# Swapping residues in a minibinder against a Clonostachys crystallin domain

The target is a beta/gamma crystallin 'Greek key' domain-containing protein from Clonostachys.

Target sequence: MQPLIVLCLVLGWLGSQVSAANVLRIFERPFFHGHHASVSKDQCKDLKEFTLGVQSLKLPEEEGISCYFYGEPGCSGAPYRAYTTSRQDIQEYAGSLLCVTSTTST

Starting minibinder: NPVEVADISPEDQIEVLRRFIEVLREEGREEEAEMISRGLRRVDSIERLQAMVLFIFRRMGNSPIAERALSMLSPDKRRRFEELRRRYAGQ

Co-folded model of the target and the binder:
Amino acid sequence: MQPLIVLCLVLGWLGSQVSAANVLRIFERPFFHGHHASVSKDQCKDLKEFTLGVQSLKLPEEEGISCYFYGEPGCSGAPYRAYTTSRQDIQEYAGSLLCVTSTTST
Amino acid sequence: NPVEVADISPEDQIEVLRRFIEVLREEGREEEAEMISRGLRRVDSIERLQAMVLFIFRRMGNSPIAERALSMLSPDKRRRFEELRRRYAGQ
Repeated sequence: MQPLIVLCLVLGWLGSQVSAANVLRIFERPFFHGHHASVSKDQCKDLKEFTLGVQSLKLPEEEGISCYFYGEPGCSGAPYRAYTTSRQDIQEYAGSLLCVTSTTST
Repeated sequence: NPVEVADISPEDQIEVLRRFIEVLREEGREEEAEMISRGLRRVDSIERLQAMVLFIFRRMGNSPIAERALSMLSPDKRRRFEELRRRYAGQ
């Protein structure tokens, strides 16, 4: 009884610790090529290293995540574009991006 | 009041980006020039155009590319983009 309860608590704690999993992969070239990076949920990602911008991204639709692109670094101001699914061929010259759980209730 | 990118006409924003393309091609930096060119062909909102302009100034504002590109503008347009260049370069 007690060892099983302790094991469940430890597993729950470890799961909580890795909940900041990567939810988005961004690419500097179309069709998921070139320099790439992973983006964690609820963390503003600075895009300074993407000197050719973001030209594709992988975002599993089933995750219920919206990724917002901002003109300014630091996710300041209003986003100018949002994505909820993978995109093979885009042109985003953003300063930063932020991925959050989608709030659509419909 | 400080010059904001939103205060500059979309036409002038497109013009400055074309000057950057021209200078980059003269320097043999074809990949960067083509990236801006593709972005311009795909502009579907003024906010996206503004983001491109700010990105280019953050990326290239401290380089000779920007100095040459802005020198190709009329004095009035050059003055406005020089203010953006100073504010955003190197960020």

All structures and effects on binding here are a prediction model's guesses, presumably reasonable but not measured.

## R59N

The R59N mutant is predicted to bind the target about as well as the starting design. Arg59, on the binder's helix 3, rests against target Thr51, while the shorter Asn only grazes Thr51 and nearby Lys48. That packing seems to be worth little here. The starting sequence remains the working design.

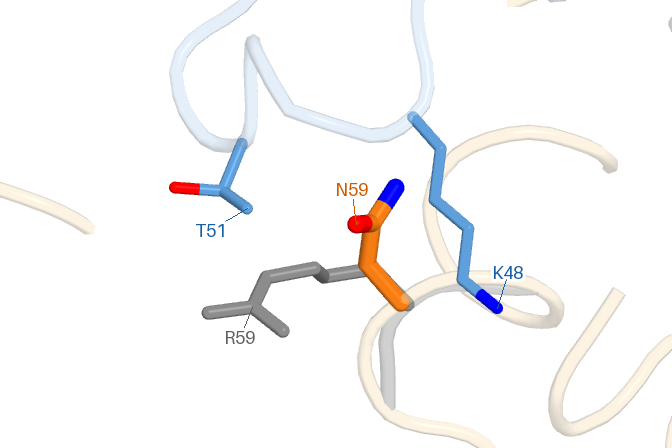
R59N beside target Lys48 and Thr51, with the old side chain gray, the new one orange and target residues blue. Throughout, dashed lines are the polar contacts of just the one model drawn; the text counts only contacts that most of the models share.

## E47P and R48E

In this binder, E47P with R48E boosts predicted binding greatly. Both sit on helix 3, where position 47 just brushes target Tyr80 as either Glu or Pro. The old Arg48 forms a salt bridge with target Glu92 and a hydrogen bond to the backbone of target Gln91, but lies close to the positive target Arg81. Glu48 reverses the arrangement, pairing with Arg81 and sitting near the negative Glu92, still against Tyr80.

Elsewhere, binder Arg38 trades a hydrogen bond to target Gln55 for one to the backbone of target Ile90, and binder Gly39 gains a backbone hydrogen bond with target Tyr93. Matching Arg81 is a plausible reason for the gain, but proline may also steady the start of the helix, and we cannot divide the credit. Both swaps enter the working design.

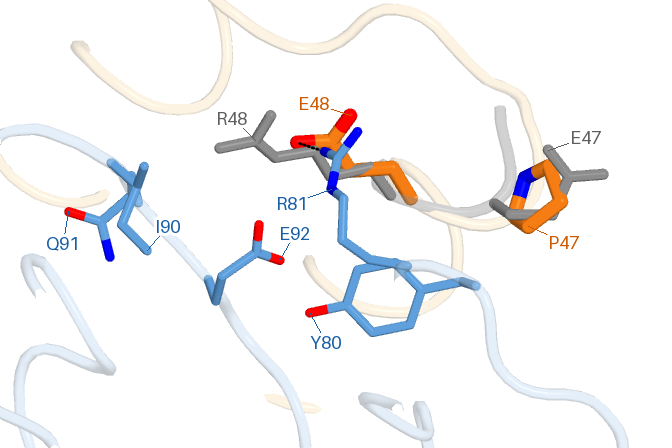
R48E and E47P with target Tyr80, Arg81, Ile90, Gln91 and Glu92.

## E31R

The E31R mutant looks like a worse binder than the working design in the prediction. Glu31, on binder helix 2, makes a salt bridge with target Arg29 and leans on target Leu52. Arginine keeps the Leu52 contact but puts positive charge beside Arg29, so attraction presumably turns into repulsion. Glu31 stays.

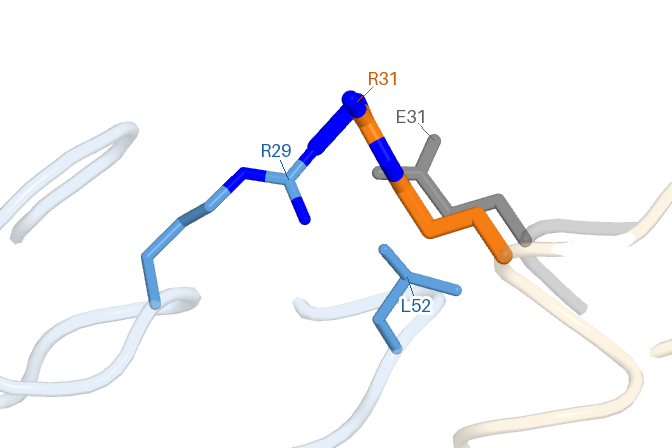
E31R with target Arg29 and Leu52.

## Q91S

With Q91S, the binder is expected to engage the target much as before. The binder's own Gln91, its last residue, only skims target Lys48 and Pro73, and serine finds no lasting partner. There is apparently little to lose at this loose end, and the swap is not carried forward.

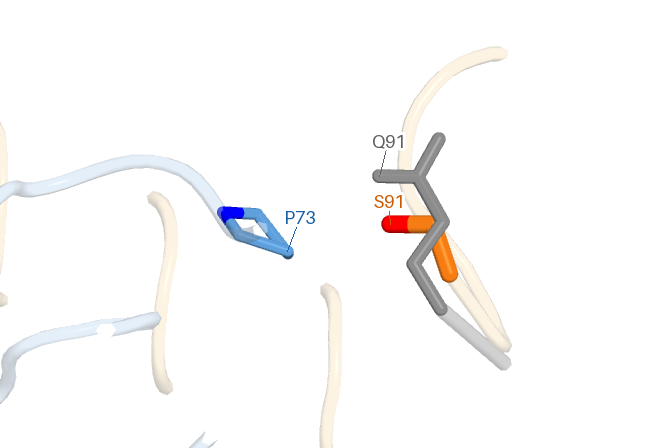
The binder's Q91S swap near target Pro73.

## F55H

After F55H, the computed affinity for the target is lower. Phe55, on binder helix 3, lies against target Gly53 and Tyr93. Histidine still meets Tyr93 and adds a hydrogen bond to the backbone of target Thr51, but leaves Gly53. The backbone bond from binder Gly90 to target Lys48 also goes. The new polar contact probably cannot repay the loss of a larger, greasier ring, and Phe55 is retained.

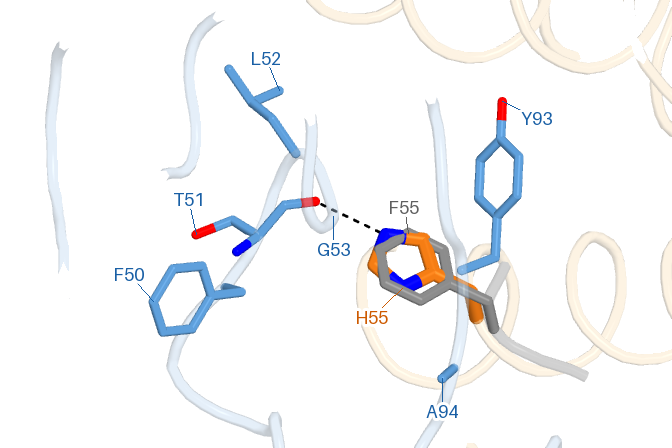
F55H with target Thr51, Gly53, Tyr93 and their neighbours.

## M52L

The binder with M52L is predicted to underperform the working design by a wide margin. Met52, on binder helix 3, sits against target Tyr93, and so does leucine, so the contacts do not explain the drop. Perhaps the flexible, unbranched methionine fits the ring in a way a branched side chain cannot. The working design keeps Met52.

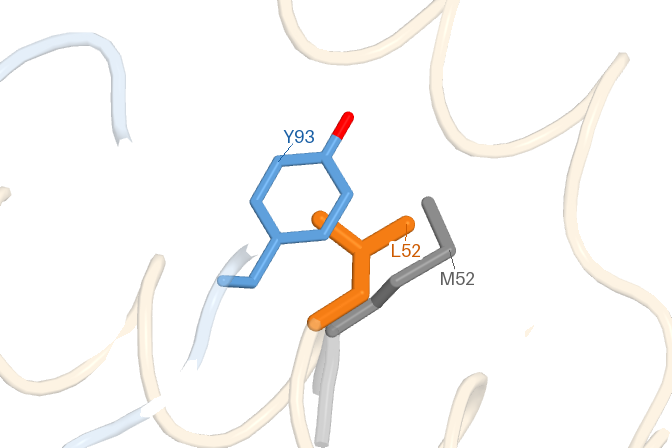
M52L beside target Tyr93.

## E32A

Against this target, the E32A mutant is modelled as a far worse binder than the working design. Position 32, on binder helix 2, hardly reaches target Leu52 with either side chain. The losses appear on helix 3, where binder Arg59 lets go of target Thr51 and the backbone of target Lys48. Glu32 may help hold the helices in place, though the earlier tolerance of R59N makes these lost contacts an incomplete explanation. The swap is dropped.

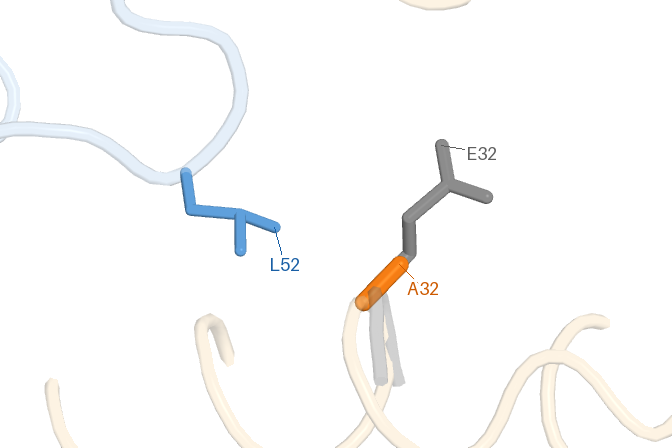
E32A near target Leu52.

## D44L and Y88I

Together, D44L and Y88I reduce predicted binding. Asp44, in the binder loop before helix 3, pairs with target Arg81, which the uncharged leucine merely brushes. On binder helix 5, Tyr88 hydrogen-bonds to target Glu72, while isoleucine has no hydroxyl and no stable contact. Binder Gly90 also loses its backbone bond to target Lys48. Either swap could be responsible, since each removes a polar interaction, and neither is kept.

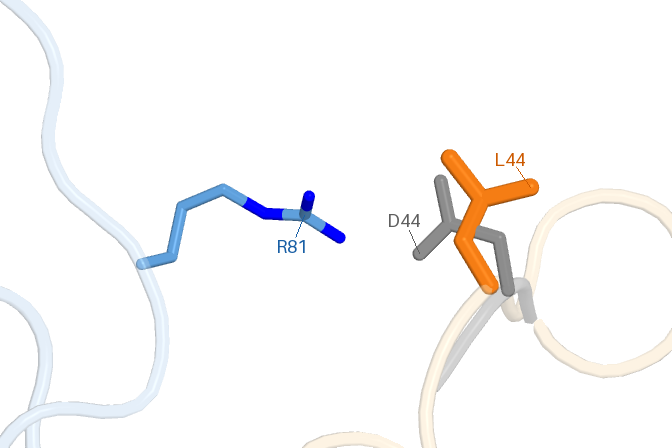
D44L beside target Arg81.

## I36L

The I36L mutant looks like a better binder than the working design in the model. Position 36, on binder helix 2, makes only glancing contact with target Tyr93 before and after. The gain shows up on helix 3, where binder Arg58 adds a hydrogen bond to the backbone of target Ala94. Leucine suits a helix better than beta-branched isoleucine and may let the helices settle differently, so the effect is probably indirect. Leu36 joins the working design.

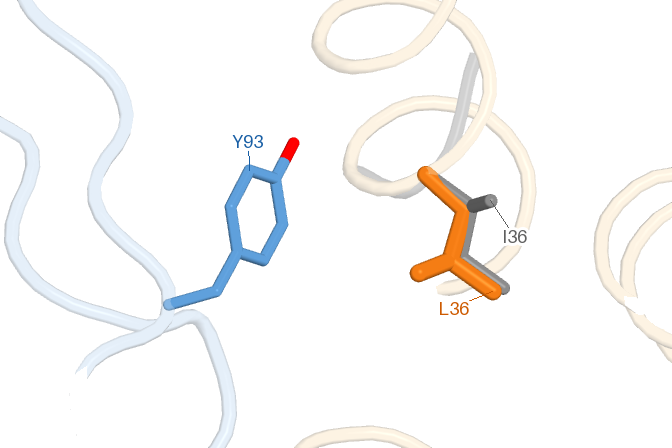
I36L near target Tyr93.

## E48I and M52A

With E48I and M52A, the binder is predicted to bind the target far less readily. The swaps remove the helix 3 carboxylate that pairs with target Arg81 and most of the side chain that meets target Tyr93. The mutant cannot be placed reliably on the target, so its new contacts are unknown. Both losses could matter, and the working design keeps Glu48 and Met52.

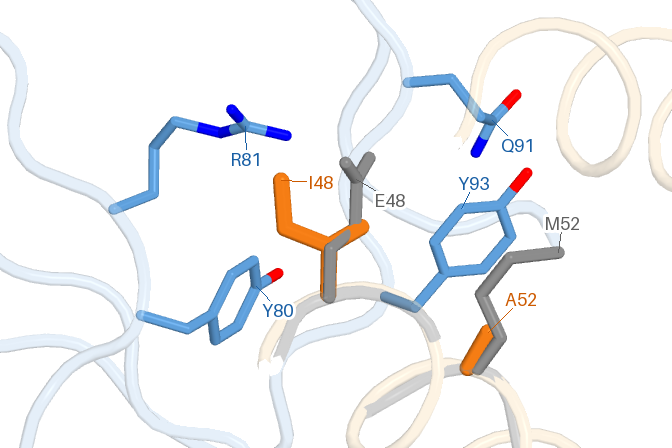
E48I and M52A laid onto the earlier design's pose, with target Tyr80, Arg81, Gln91 and Tyr93.

## F55V

After F55V, the expected affinity is much lower. In the working design, binder Phe55 now spans target Leu52, Gly53 and Tyr93, whereas valine meets Tyr93 and Ala94. Binder Gly39 loses its backbone bond with Tyr93, and binder Arg58 releases the target backbone at Gly71 and Tyr93, although binder Arg59 picks it up at Phe50. A short, beta-branched residue likely fills this space poorly and unsettles its neighbours. Phe55 stays.

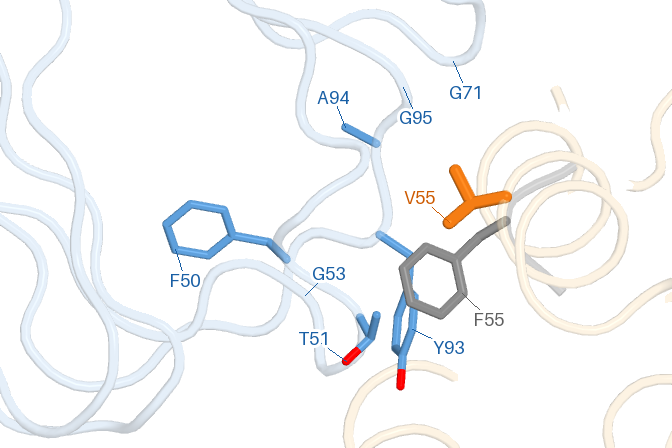
F55V with target Phe50, Gly53, Gly71, Tyr93, Ala94 and adjacent residues.

## F55H again

The binder with F55H, this time carrying Leu36, falls far short of the working design in predicted binding. Histidine again bonds to the backbone of target Thr51 and keeps target Tyr93, but gives up target Leu52 and Gly53. Around Tyr93, binder Leu36 gains contacts, while binder Met35 loses its packing and binder Gly39 and Arg58 lose hydrogen bonds. A polar ring seems a poor fit in either background, and it is again left out.

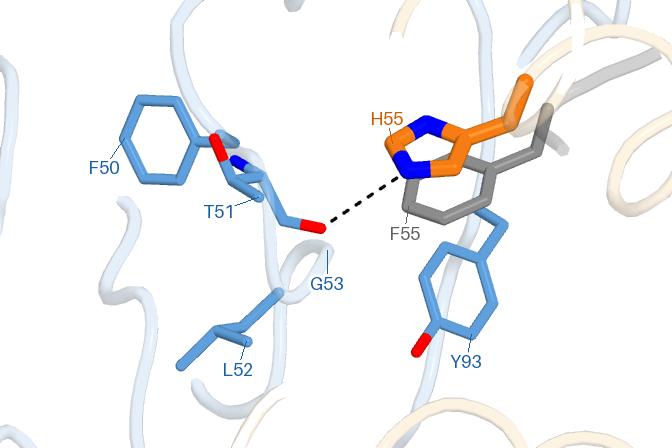
F55H with target Phe50, Thr51, Leu52, Gly53 and Tyr93.

## R38Y

The R38Y mutant is computed to be about as good a binder as the working design. Arg38, on binder helix 2, forms a salt bridge with target Asp89 and a hydrogen bond to the backbone of target Ile90. Tyrosine replaces these with packing against target Gln91. The trade may be even because exposed polar contacts compete with water and often yield little net energy. The working design is unchanged.

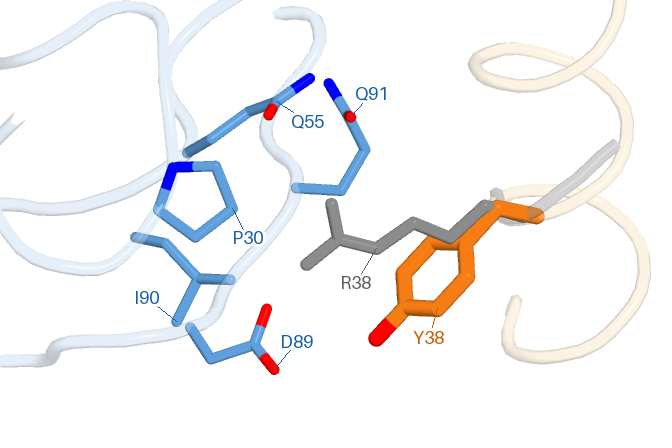
R38Y with target Pro30, Gln55, Asp89, Ile90 and Gln91.

## L54Y and Q91D

In this binder, L54Y with Q91D weakens modelled binding. Leu54, on helix 3, skims target Gly71 and Glu72, and tyrosine presses more fully on Glu72. At the binder's tail, Asp91 loses glutamine's faint contacts. Meanwhile, binder Arg58 releases the backbone of target Tyr93 and Ala94, and binder Tyr88 loses its hydrogen bond to Glu72. The bulky ring may displace these neighbours, but the added negative charge could also contribute. Neither swap is adopted.

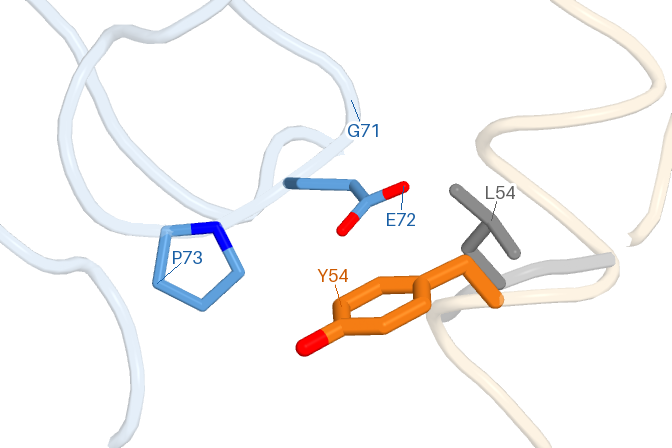
L54Y with target Gly71, Glu72 and Pro73.

## M52F

The M52F mutant looks like a far worse binder than the working design in the prediction. Phenylalanine contacts target Tyr93 just as methionine does, and the separation of binder Glu31 from target Leu52 seems too small a change to explain the result. Taken with M52L, this suggests that the site needs methionine's shape or flexibility as well as its hydrophobicity. Met52 remains.

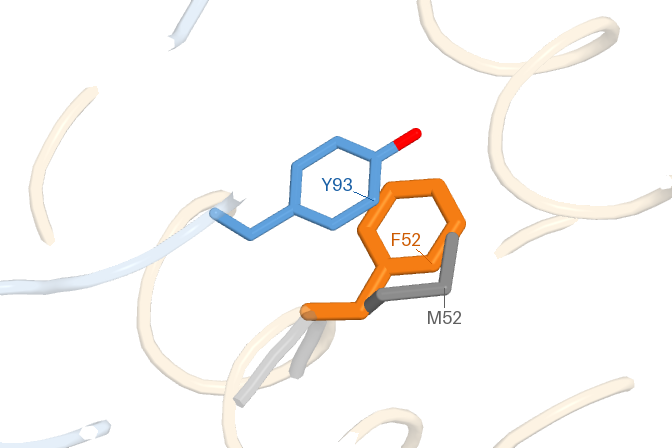
M52F beside target Tyr93.

## D44R and F55Y

With D44R and F55Y, the binder is expected to engage the target much less readily. Arginine at binder position 44 forfeits the salt bridge to target Arg81 and finds no firm replacement. Binder Tyr55 behaves like histidine, bonding to the backbone of target Thr51 and keeping target Tyr93 while leaving target Leu52 and Gly53. Both the reversed charge and the added hydroxyl are plausible costs, and neither is carried forward.

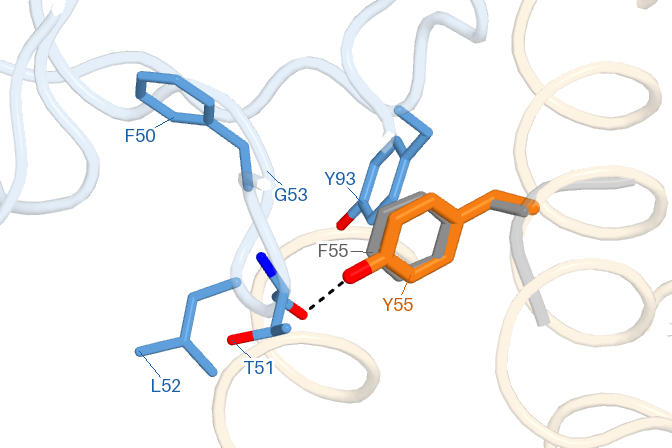
F55Y with target Phe50, Thr51, Leu52, Gly53 and Tyr93.

## M60Y

After M60Y, the predicted affinity for the target is higher. Neither side chain at this helix 3 position makes a sustained contact with the target. Nearby, binder Leu54 settles onto target Gly71, and binder Phe55 comes off target Leu52 and Gly53. These shifts do not clearly account for the gain, though tyrosine may alter the binder's internal packing and thus how the helix sits. Tyr60 becomes part of the working design.

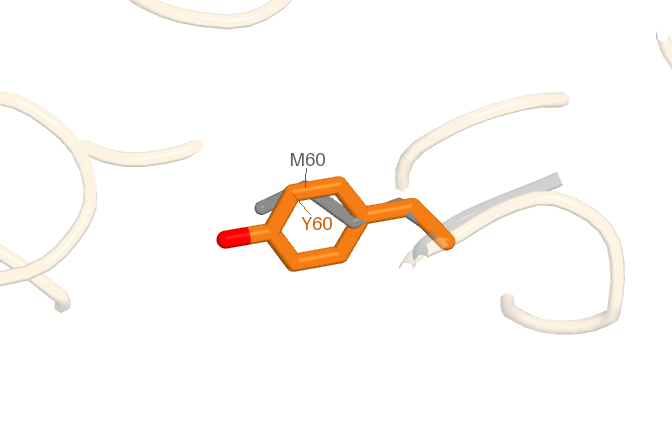
M60Y, with no target residue close enough to be drawn.

## L36H and R59Y

The binder with L36H and R59Y is predicted to underperform the working design. His36, on helix 2, packs and hydrogen-bonds with target Tyr93, which leucine only grazes. Tyr59, on helix 3, keeps arginine's contact with target Thr51, lies along target Lys48 and bonds to the target backbone at Leu47 and Lys48. Binder Arg42 also gains a salt bridge with target Asp89.

Against this, binder Met35 loses its backbone bond with Tyr93, and binder Glu31 slips off target Leu52. The added contacts may not cover those losses or the cost of burying polar groups. Both swaps are set aside.

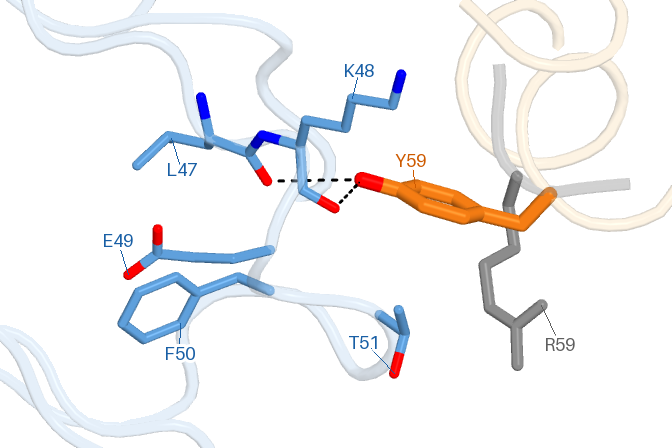
R59Y with target Leu47, Lys48, Glu49, Phe50 and Thr51.

## A51E

The A51E mutant is modelled as a far worse binder than the working design. Ala51, on binder helix 3, tucks its methyl against target Tyr80. With glutamate there, no trustworthy arrangement of the complex emerges, so we have no new contacts to inspect. Most likely the spot is too tight and nonpolar for a longer, charged side chain. Ala51 stays.

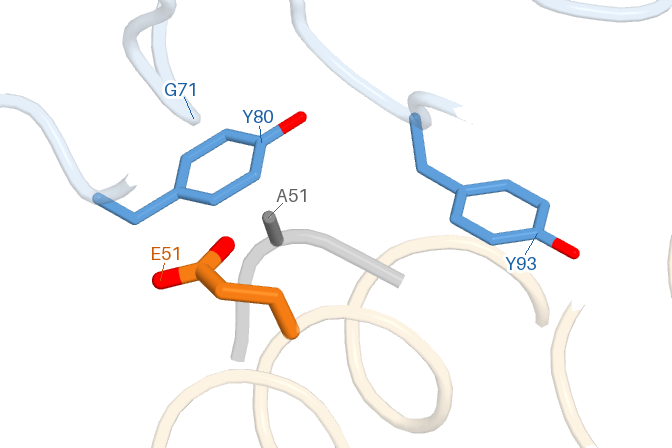
A51E with target Gly71, Tyr80 and Tyr93.

## The resulting design

The best design overall carries I36L, E47P, R48E and M60Y. It is predicted to bind far better than the starting design, with a confidently modelled interface.

Final sequence: NPVEVADISPEDQIEVLRRFIEVLREEGREEEAEMLSRGLRRVDSIPELQAMVLFIFRRYGNSPIAERALSMLSPDKRRRFEELRRRYAGQ

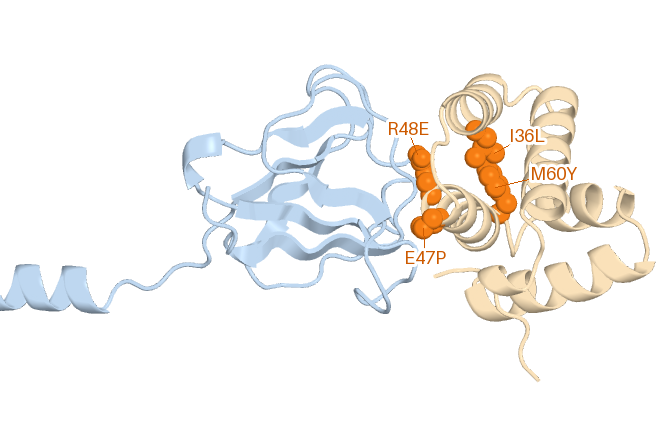
The whole final complex, with the target pale blue, the binder pale orange and side chains that differ from the start as orange spheres.

## What this target wants from a binder

The predictions favor a closely fitted nonpolar centre around target Tyr93 and Tyr80. Binder Met35, Met52 and Phe55 surround Tyr93, backed by backbone hydrogen bonds from Met35 and Gly39, while binder Pro47, Glu48 and Ala51 cover Tyr80. Methionine is preferred to leucine or phenylalanine at binder position 52, phenylalanine to histidine or valine at 55, and a small alanine to glutamate at 51.

Around that centre, they favor acids facing the target's arginines: binder Glu31 opposite Arg29, and binder Asp44 and Glu48 opposite Arg81, though the evidence for 44 and 48 comes only from paired swaps. Binder Arg58 donates hydrogen bonds to the target backbone at Gly71, Tyr93 and Ala94, as binder Tyr88 does to target Glu72. Binder positions 38, 59 and 91 are more forgiving, accepting tyrosine, asparagine and serine respectively.

They also favor binder Glu32, Leu36 and Tyr60, which have little or no target contact and may instead support the binding helices. The things to avoid are positive charge beside target Arg29, reshaping the central side chains, and disturbing existing packing for an extra hydrogen bond.